Shaping a minibinder against TsaE

A phenylalanine on a target helix, with acidic residues close by, marks this site on TsaE, a tRNA threonylcarbamoyladenosine biosynthesis protein from Pseudomonadota. Every structure and outcome here is computed, and none comes from a binding measurement.

Target sequence: MTKGHTYNIDELADLAQLSGQFLKELSVGDVVFLSGDLGAGKTTFCQMLLQAAGVTEPVKSPTYALYNHYQINKKSFIHMDLYRLSDPEELYFLDIEWILNGEHIVLIEWPTKGHGVLPTPDWHLKFDWTNQKRTLTIT

Starting 72-residue minibinder: PDEFYRLLEEGLEALERGEDAEEYLRRLFRILRDFRRRDLRKIRYDRRYRRLYEDYKRLYQEFWILYFEANQ

Predicted structure:
Amino acid sequence: MTKGHTYNIDELADLAQLSGQFLKELSVGDVVFLSGDLGAGKTTFCQMLLQAAGVTEPVKSPTYALYNHYQINKKSFIHMDLYRLSDPEELYFLDIEWILNGEHIVLIEWPTKGHGVLPTPDWHLKFDWTNQKRTLTIT
Amino acid sequence: PDEFYRLLEEGLEALERGEDAEEYLRRLFRILRDFRRRDLRKIRYDRRYRRLYEDYKRLYQEFWILYFEANQ
Repeated sequence: MTKGHTYNIDELADLAQLSGQFLKELSVGDVVFLSGDLGAGKTTFCQMLLQAAGVTEPVKSPTYALYNHYQINKKSFIHMDLYRLSDPEELYFLDIEWILNGEHIVLIEWPTKGHGVLPTPDWHLKFDWTNQKRTLTIT
Repeated sequence: PDEFYRLLEEGLEALERGEDAEEYLRRLFRILRDFRRRDLRKIRYDRRYRRLYEDYKRLYQEFWILYFEANQ
């Protein structure tokens, strides 16, 4: 997958294909931002990516738990959702040092909530929903 | 007991009773934020400050998880 490209994700099969392809581009320690409005496909993409990585348990949204941790084979994934964060500085008290210690592939929804505390991501996936068409731009 | 531990205990009791604990979460955060902002150098170089800070962080994280699980 090439940075700067925009992909159509109107169908679930599109998300499944792109999430599986994106998984192959990830290295341990990569930080991935997923931005976009509710319903644009962020959580579903993360769920499909984790399933493609080998997660067999139900992949729950981390909105209320802040993050979920998955260990599959020798890869560690952390799926975060910052929607409920009230202040970026809360991250200092919520495991962020361990989460960002370079040992995990970290998927972060609503990354703007952590502005000023979160690092520059390795990947920024921008989900958009306009005129009933869904797109994903990878940067 | 200090203000952080007192608020934590009250907040946990509120969660057990099914009461709204949001204000406890906010106040615990403010204590931690102010401690970090005021004493960051002491946290780095003084074992007593660092130990207290790490205890507060662990307890805040535990309360955060319980609060949002209860409000799911």

That phenylalanine, target Phe93, meets the binder's second and third helices. Each mutant is made from, and compared with, the best design so far, called the parent.

Problem: Binder Tyr60, on helix 3, hydrogen-bonds to target Glu90 and lies against Phe93 and Leu94. What does Y60R do?

Solution: Predicted affinity falls sharply, and no reliable binding arrangement emerges. Arginine could pair with glutamate, but probably cannot replace a ring beside two hydrophobic residues.

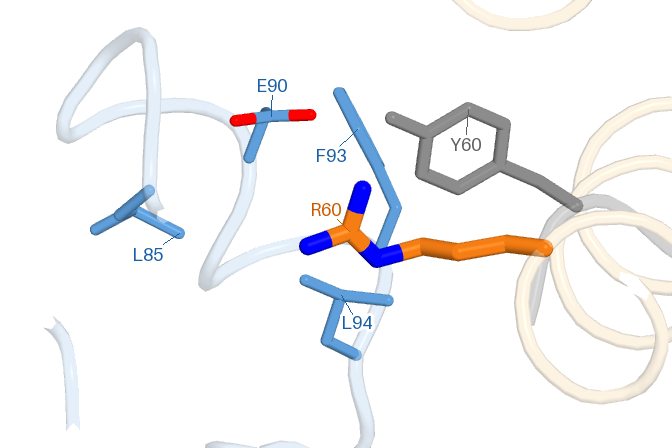
Y60R overlaid on the parent's pose, with the old side chain gray, the new one orange, and target Glu90, Phe93 and Leu94 blue. These views use one predicted model apiece and draw its polar contacts as dashes; the discussion ignores those that don't recur across predictions.

Problem: On binder helix 3, Gln61 touches target Leu94 and hydrogen-bonds to Asp95, while binder Asn71 has no lasting contact. How does Q61Y+N71Q fare?

Solution: Predicted affinity is about unchanged, so the parent stays. Tyr61 hydrogen-bonds to the backbone of target Ala65 and meets Tyr67 and Leu94, while binder Ile65 reaches target Ala65. These gains may just offset the lost bond to Asp95.

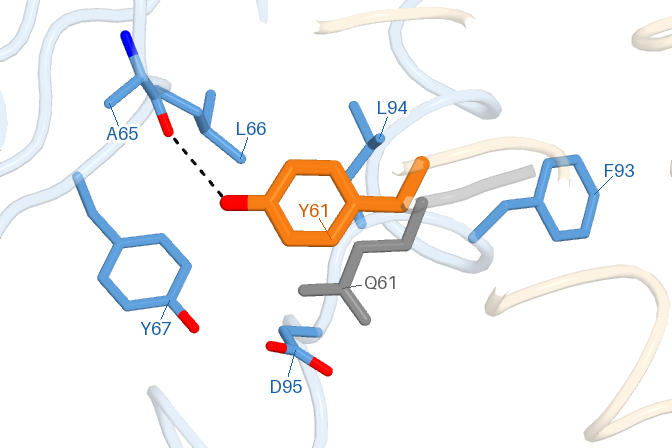
Q61Y with target Ala65, Tyr67, Leu94 and Asp95.

Problem: Binder Phe29, on helix 2, rests against target Asp87, Glu89, Glu90 and Phe93. What follows from F29R?

Solution: The modelled interaction gets much weaker, and the binder cannot be placed with confidence. Despite the surrounding acids, this spot seems to need a ring's packing more than a positive charge.

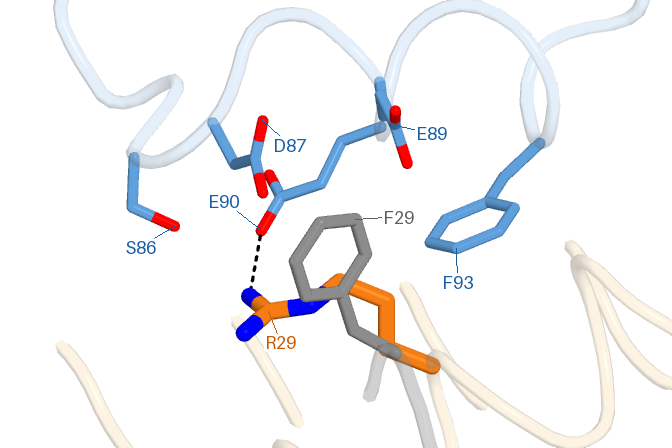
F29R with target Asp87, Glu89, Glu90 and Phe93.

Problem: On binder helix 3, Tyr53 touches target Phe93, and Gln61 meets target Leu94 and Asp95. What about Y53I+Q61W?

Solution: The pair is predicted to destabilize the complex greatly, leaving its geometry uncertain. Either the lost tyrosine ring or the bulky tryptophan could be responsible.

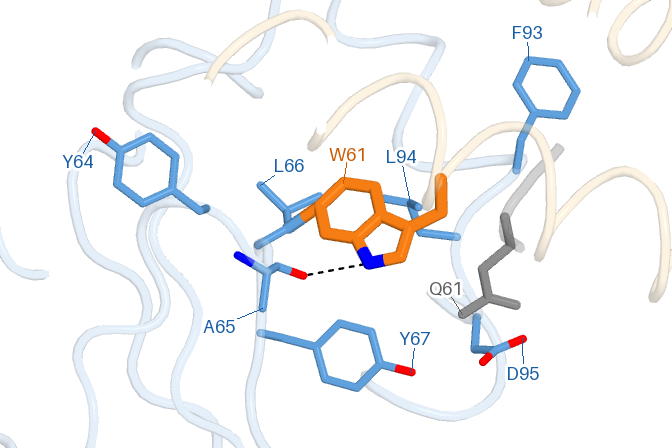
Q61W with target Tyr67, Leu94 and Asp95.

Problem: Binder Leu32, on helix 2, contacts target Phe93, and binder Phe68, on helix 3, leans on target Tyr64 and Arg84. What does L32F+F68Q bring?

Solution: Predicted affinity falls steeply. With no dependable structure, contacts cannot show which mutation matters.

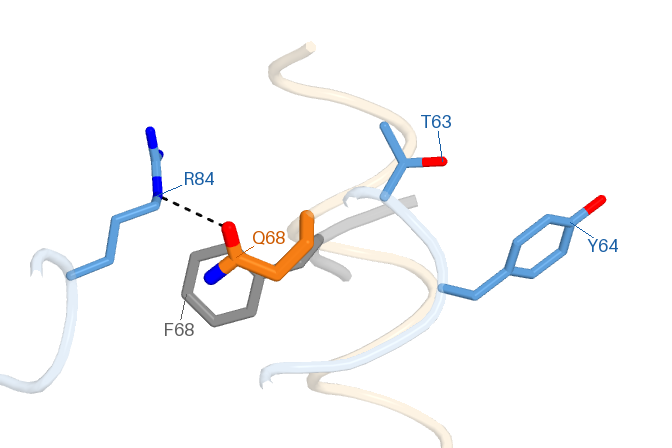
F68Q with target Tyr64 and Arg84.

Problem: Y60V puts a small hydrophobic residue where the binder's tyrosine meets target Glu90, Phe93 and Leu94. What happens?

Solution: The modelled interaction gets far weaker, with no clear placement. Valine cannot hydrogen-bond through its side chain and is probably too short to fill the space.

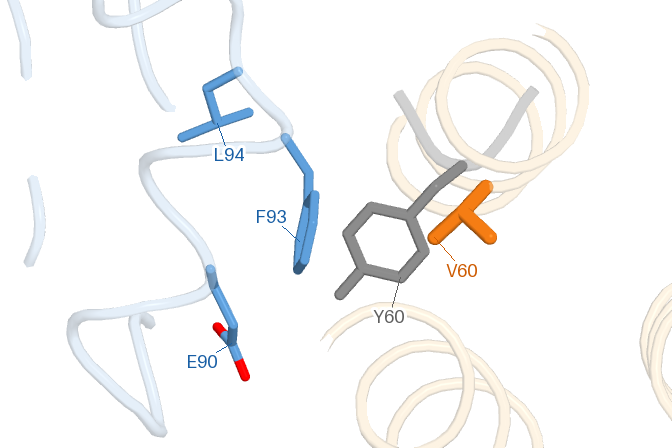
Y60V with target Glu90, Phe93 and Leu94.

Problem: Binder Arg37, on helix 2, forms a salt bridge with target Glu89, and binder Tyr60 bonds to target Glu90. How does R37Y+Y60I compare?

Solution: It is predicted to destabilize the complex severely, and no trustworthy structure results. Losing the charge may hurt, although the earlier mutants suggest that losing Tyr60 could suffice.

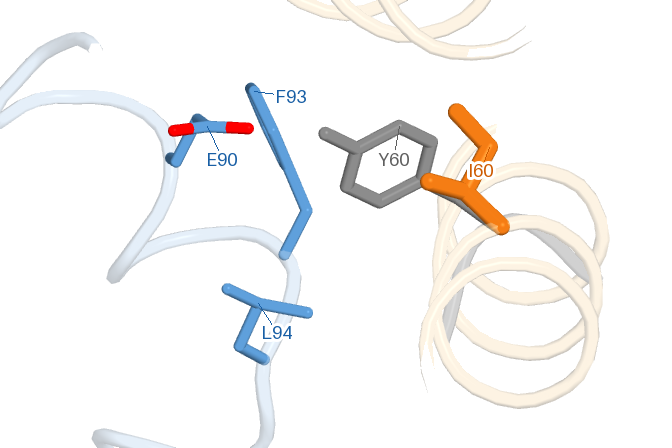
Y60I overlaid on the parent's pose, with target Glu90, Phe93 and Leu94.

Problem: Y60Q offers an amide in place of the binder's phenol beside target Glu90, Phe93 and Leu94. What is the effect?

Solution: Predicted affinity falls a long way, and the binding mode is unresolved. Hydrogen-bonding ability alone appears insufficient without tyrosine's reach and flat surface.

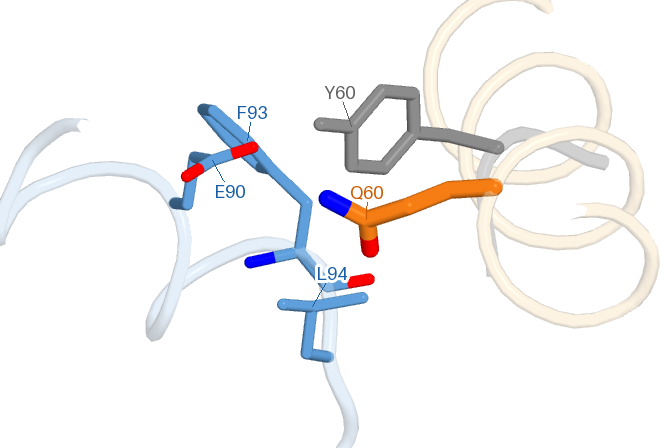
Y60Q overlaid on the parent's pose, with target Glu90, Phe93 and Leu94.

Problem: Binder Arg33, on helix 2, lies along target Glu89, and the binder's terminal Gln72 touches target Tyr64. What comes of R33S+Q72Y?

Solution: The modelled interaction gets much weaker, leaving the binder's position in doubt. Serine may be too short to reach Glu89, but the two effects cannot be separated.

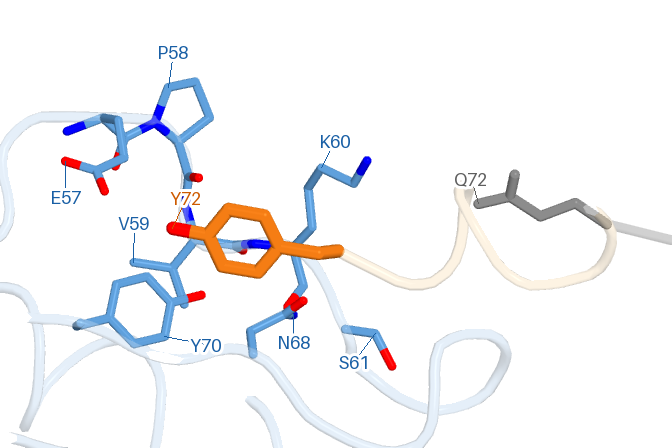
Q72Y overlaid on the parent's pose, with target Lys60, Ser61, Asn68 and Tyr70.

Problem: Binder Leu25, on helix 2, makes no consistent target contact, while binder Phe68 meets target Tyr64 and Arg84. How does L25R+F68N fare?

Solution: Predicted affinity rises sharply, and this mutant becomes the parent. Arg25 forms a salt bridge with target Glu90 and a hydrogen bond to Ser86. Binder Asn68 still touches target Arg84, which gains a hydrogen bond with the backbone of binder Asn71, and binder Tyr60 now also packs against Glu90. Charge pairing plausibly helps, though neither mutation is tested alone.

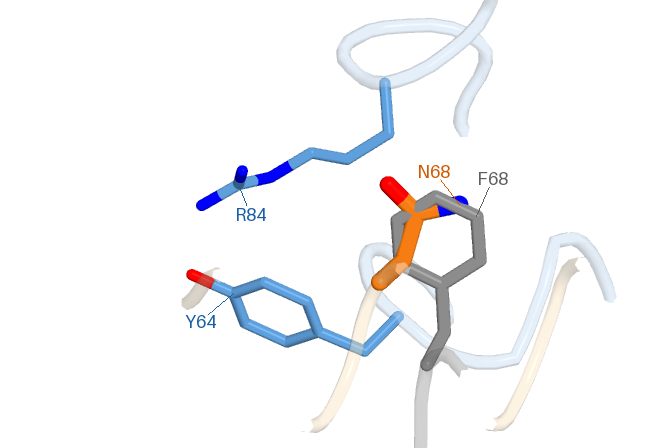
F68N with target Tyr64 and Arg84.

Problem: In this parent, binder Arg33 touches target Glu89 and Phe93. What does R33M do?

Solution: The modelled interaction gets weaker. Met33 keeps both contacts and binder Trp64 reaches target Leu85, but binder Arg25 loses its bond to target Ser86. That loss, or removing a positive charge near Glu89, may be the cost.

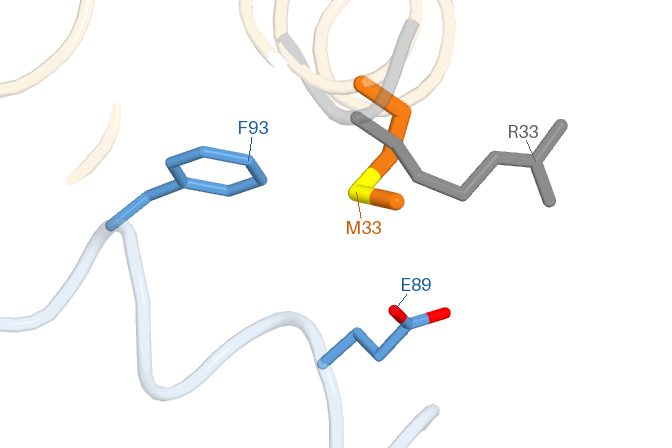
R33M with target Glu89 and Phe93.

Problem: Binder Gln72 sits in the terminal loop against target Tyr64. What follows from Q72M?

Solution: Predicted affinity holds roughly level, and the parent is kept. Met72 touches Tyr64 too, suggesting that this contact does not depend on the amide.

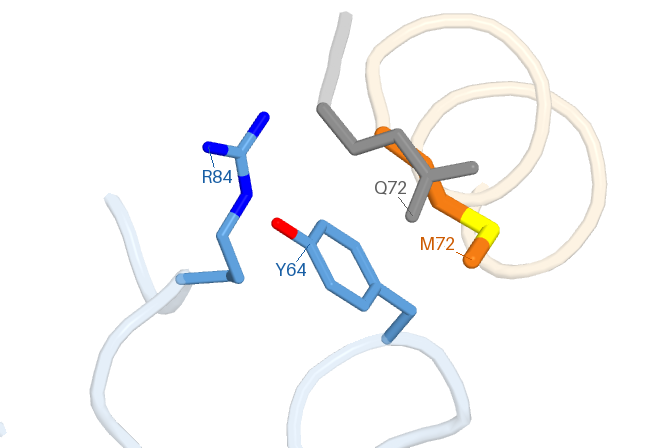
Q72M with target Tyr64 and Arg84.

Problem: Binder Phe29 spans target Asp87, Glu89, Glu90 and Phe93. How does F29L compare?

Solution: It is predicted to destabilize the complex greatly. Leu29 retains Glu90 and Phe93 but loses Asp87 and Glu89, so the ring's breadth probably matters beyond its hydrophobicity.

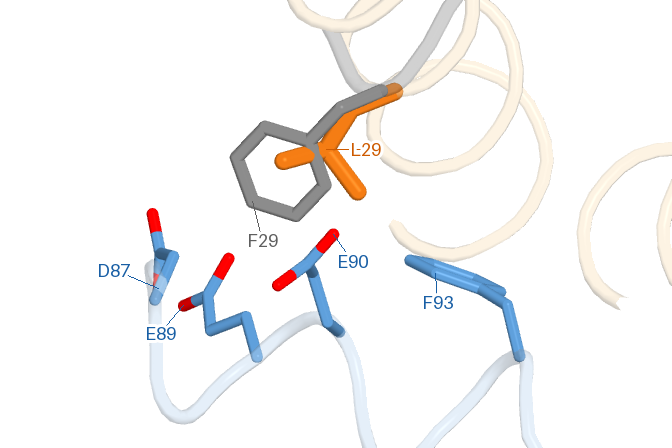
F29L with target Asp87, Glu89, Glu90 and Phe93.

Problem: F29W+Q72W enlarges both the binder's ring beside target Phe93 and its terminal residue beside target Tyr64. What happens?

Solution: Predicted affinity falls steeply, with no convincing bound arrangement. Tryptophan may overfill position 29, though Trp72 could also contribute.

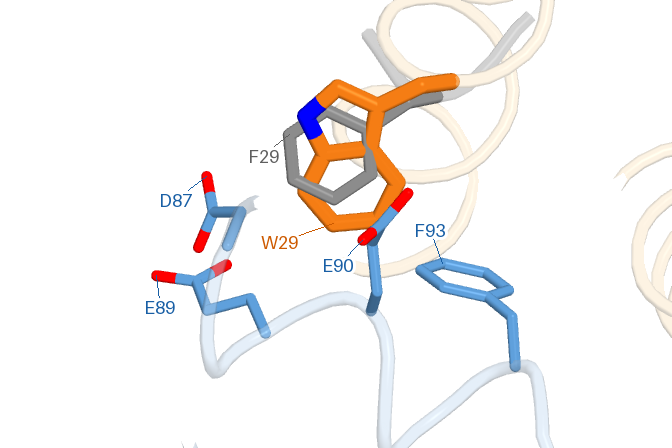
F29W with target Asp87, Glu89, Glu90 and Phe93.

Problem: Binder Leu32 touches target Phe93, and binder Arg37 pairs with target Glu89. What about L32F+R37H?

Solution: The modelled interaction gets far weaker. Phe32 meets target Tyr92 and Phe93, and His37 makes a hydrogen bond to Glu89 in place of the salt bridge. Binder Arg36 and Tyr53 lose Phe93, and binder Tyr60 loses target Leu94. Crowding by the new ring and weaker charge pairing are both plausible causes.

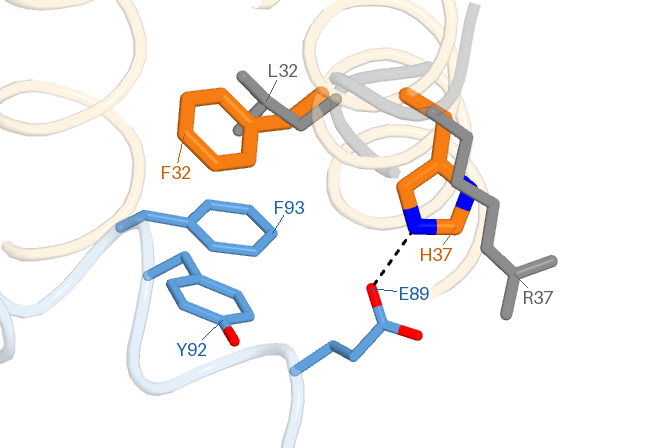
L32F+R37H with target Glu89, Tyr92 and Phe93.

Problem: L32A shortens the binder's leucine that lies against target Phe93. What is the effect?

Solution: The mutation is predicted to stabilize the complex and is carried forward. Ala32 still touches Phe93, and binder Lys57 gains a salt bridge with target Glu97. A smaller side chain may let the helices settle more comfortably around the target's ring.

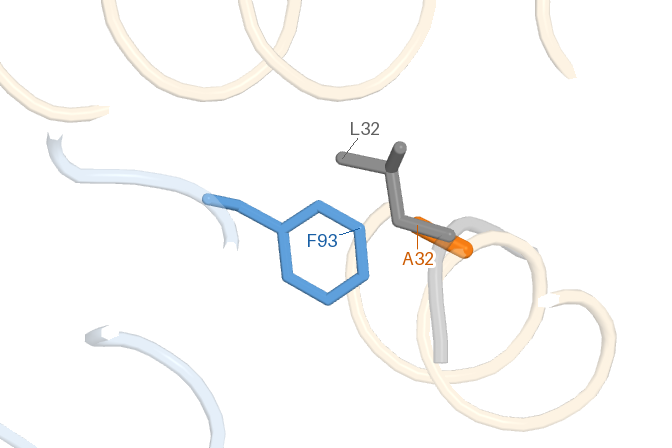
L32A with target Phe93.

Problem: Binder Arg37 bridges to target Glu89, and binder Asn68 now hydrogen-bonds to target Arg84. What does R37Y+N68M bring?

Solution: Predicted affinity falls sharply. Tyr37 hydrogen-bonds to Glu89, Met68 simply rests against Arg84, and binder Arg33 loses Glu89. Giving up both a charge pair and asparagine's hydrogen bond probably contributes, in unknown shares.

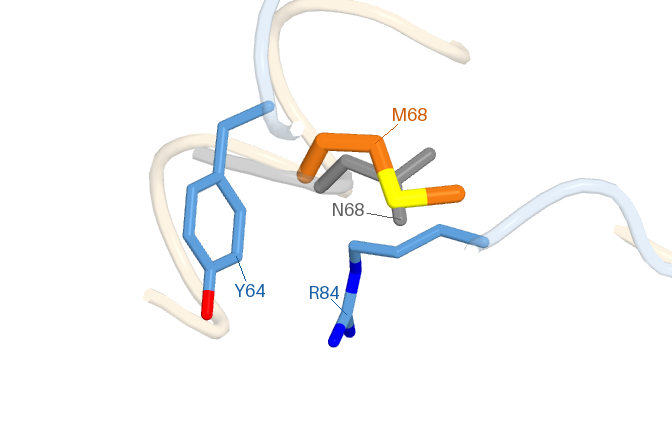
N68M with target Tyr64 and Arg84.

The best design overall carries L25R+L32A+F68N. Its interface is confidently predicted, and its modelled interaction is much stronger than the starting design's.

Final sequence: PDEFYRLLEEGLEALERGEDAEEYRRRLFRIARDFRRRDLRKIRYDRRYRRLYEDYKRLYQEFWILYNEANQ

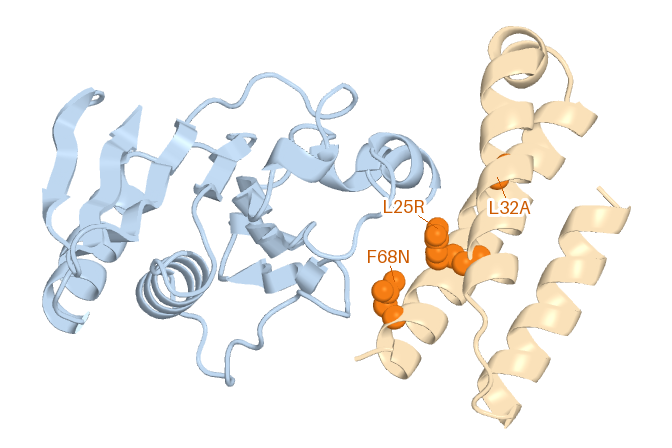
The final complex, with the target pale blue, the binder pale orange and the mutated side chains as orange spheres.

The predictions favor a binder that surrounds target Phe93 with well-fitted side chains. Phenylalanine at binder position 29 and tyrosine at 60 have the firmest support, since every single replacement tried greatly lowers predicted affinity. At 32, alanine is preferred to leucine. Binder Arg36, Tyr53 and Lys57 complete this enclosure, while binder Trp64 lies against target Leu66, Arg84 and Leu94, though none of these is tested alone.

Around that core, the predictions favor positive side chains facing the target's acids: binder Arg25 toward Glu90, Arg33 and Arg37 toward Glu89, and Lys57 toward Glu97. A small polar asparagine at binder position 68 appears to suit target Arg84, while 61 tolerates tyrosine and 72 methionine. The changes to avoid are replacing the rings at 29 and 60 or the arginine at 33 and, on the evidence of paired mutations only, adding bulk at 32 or removing the charge at 37.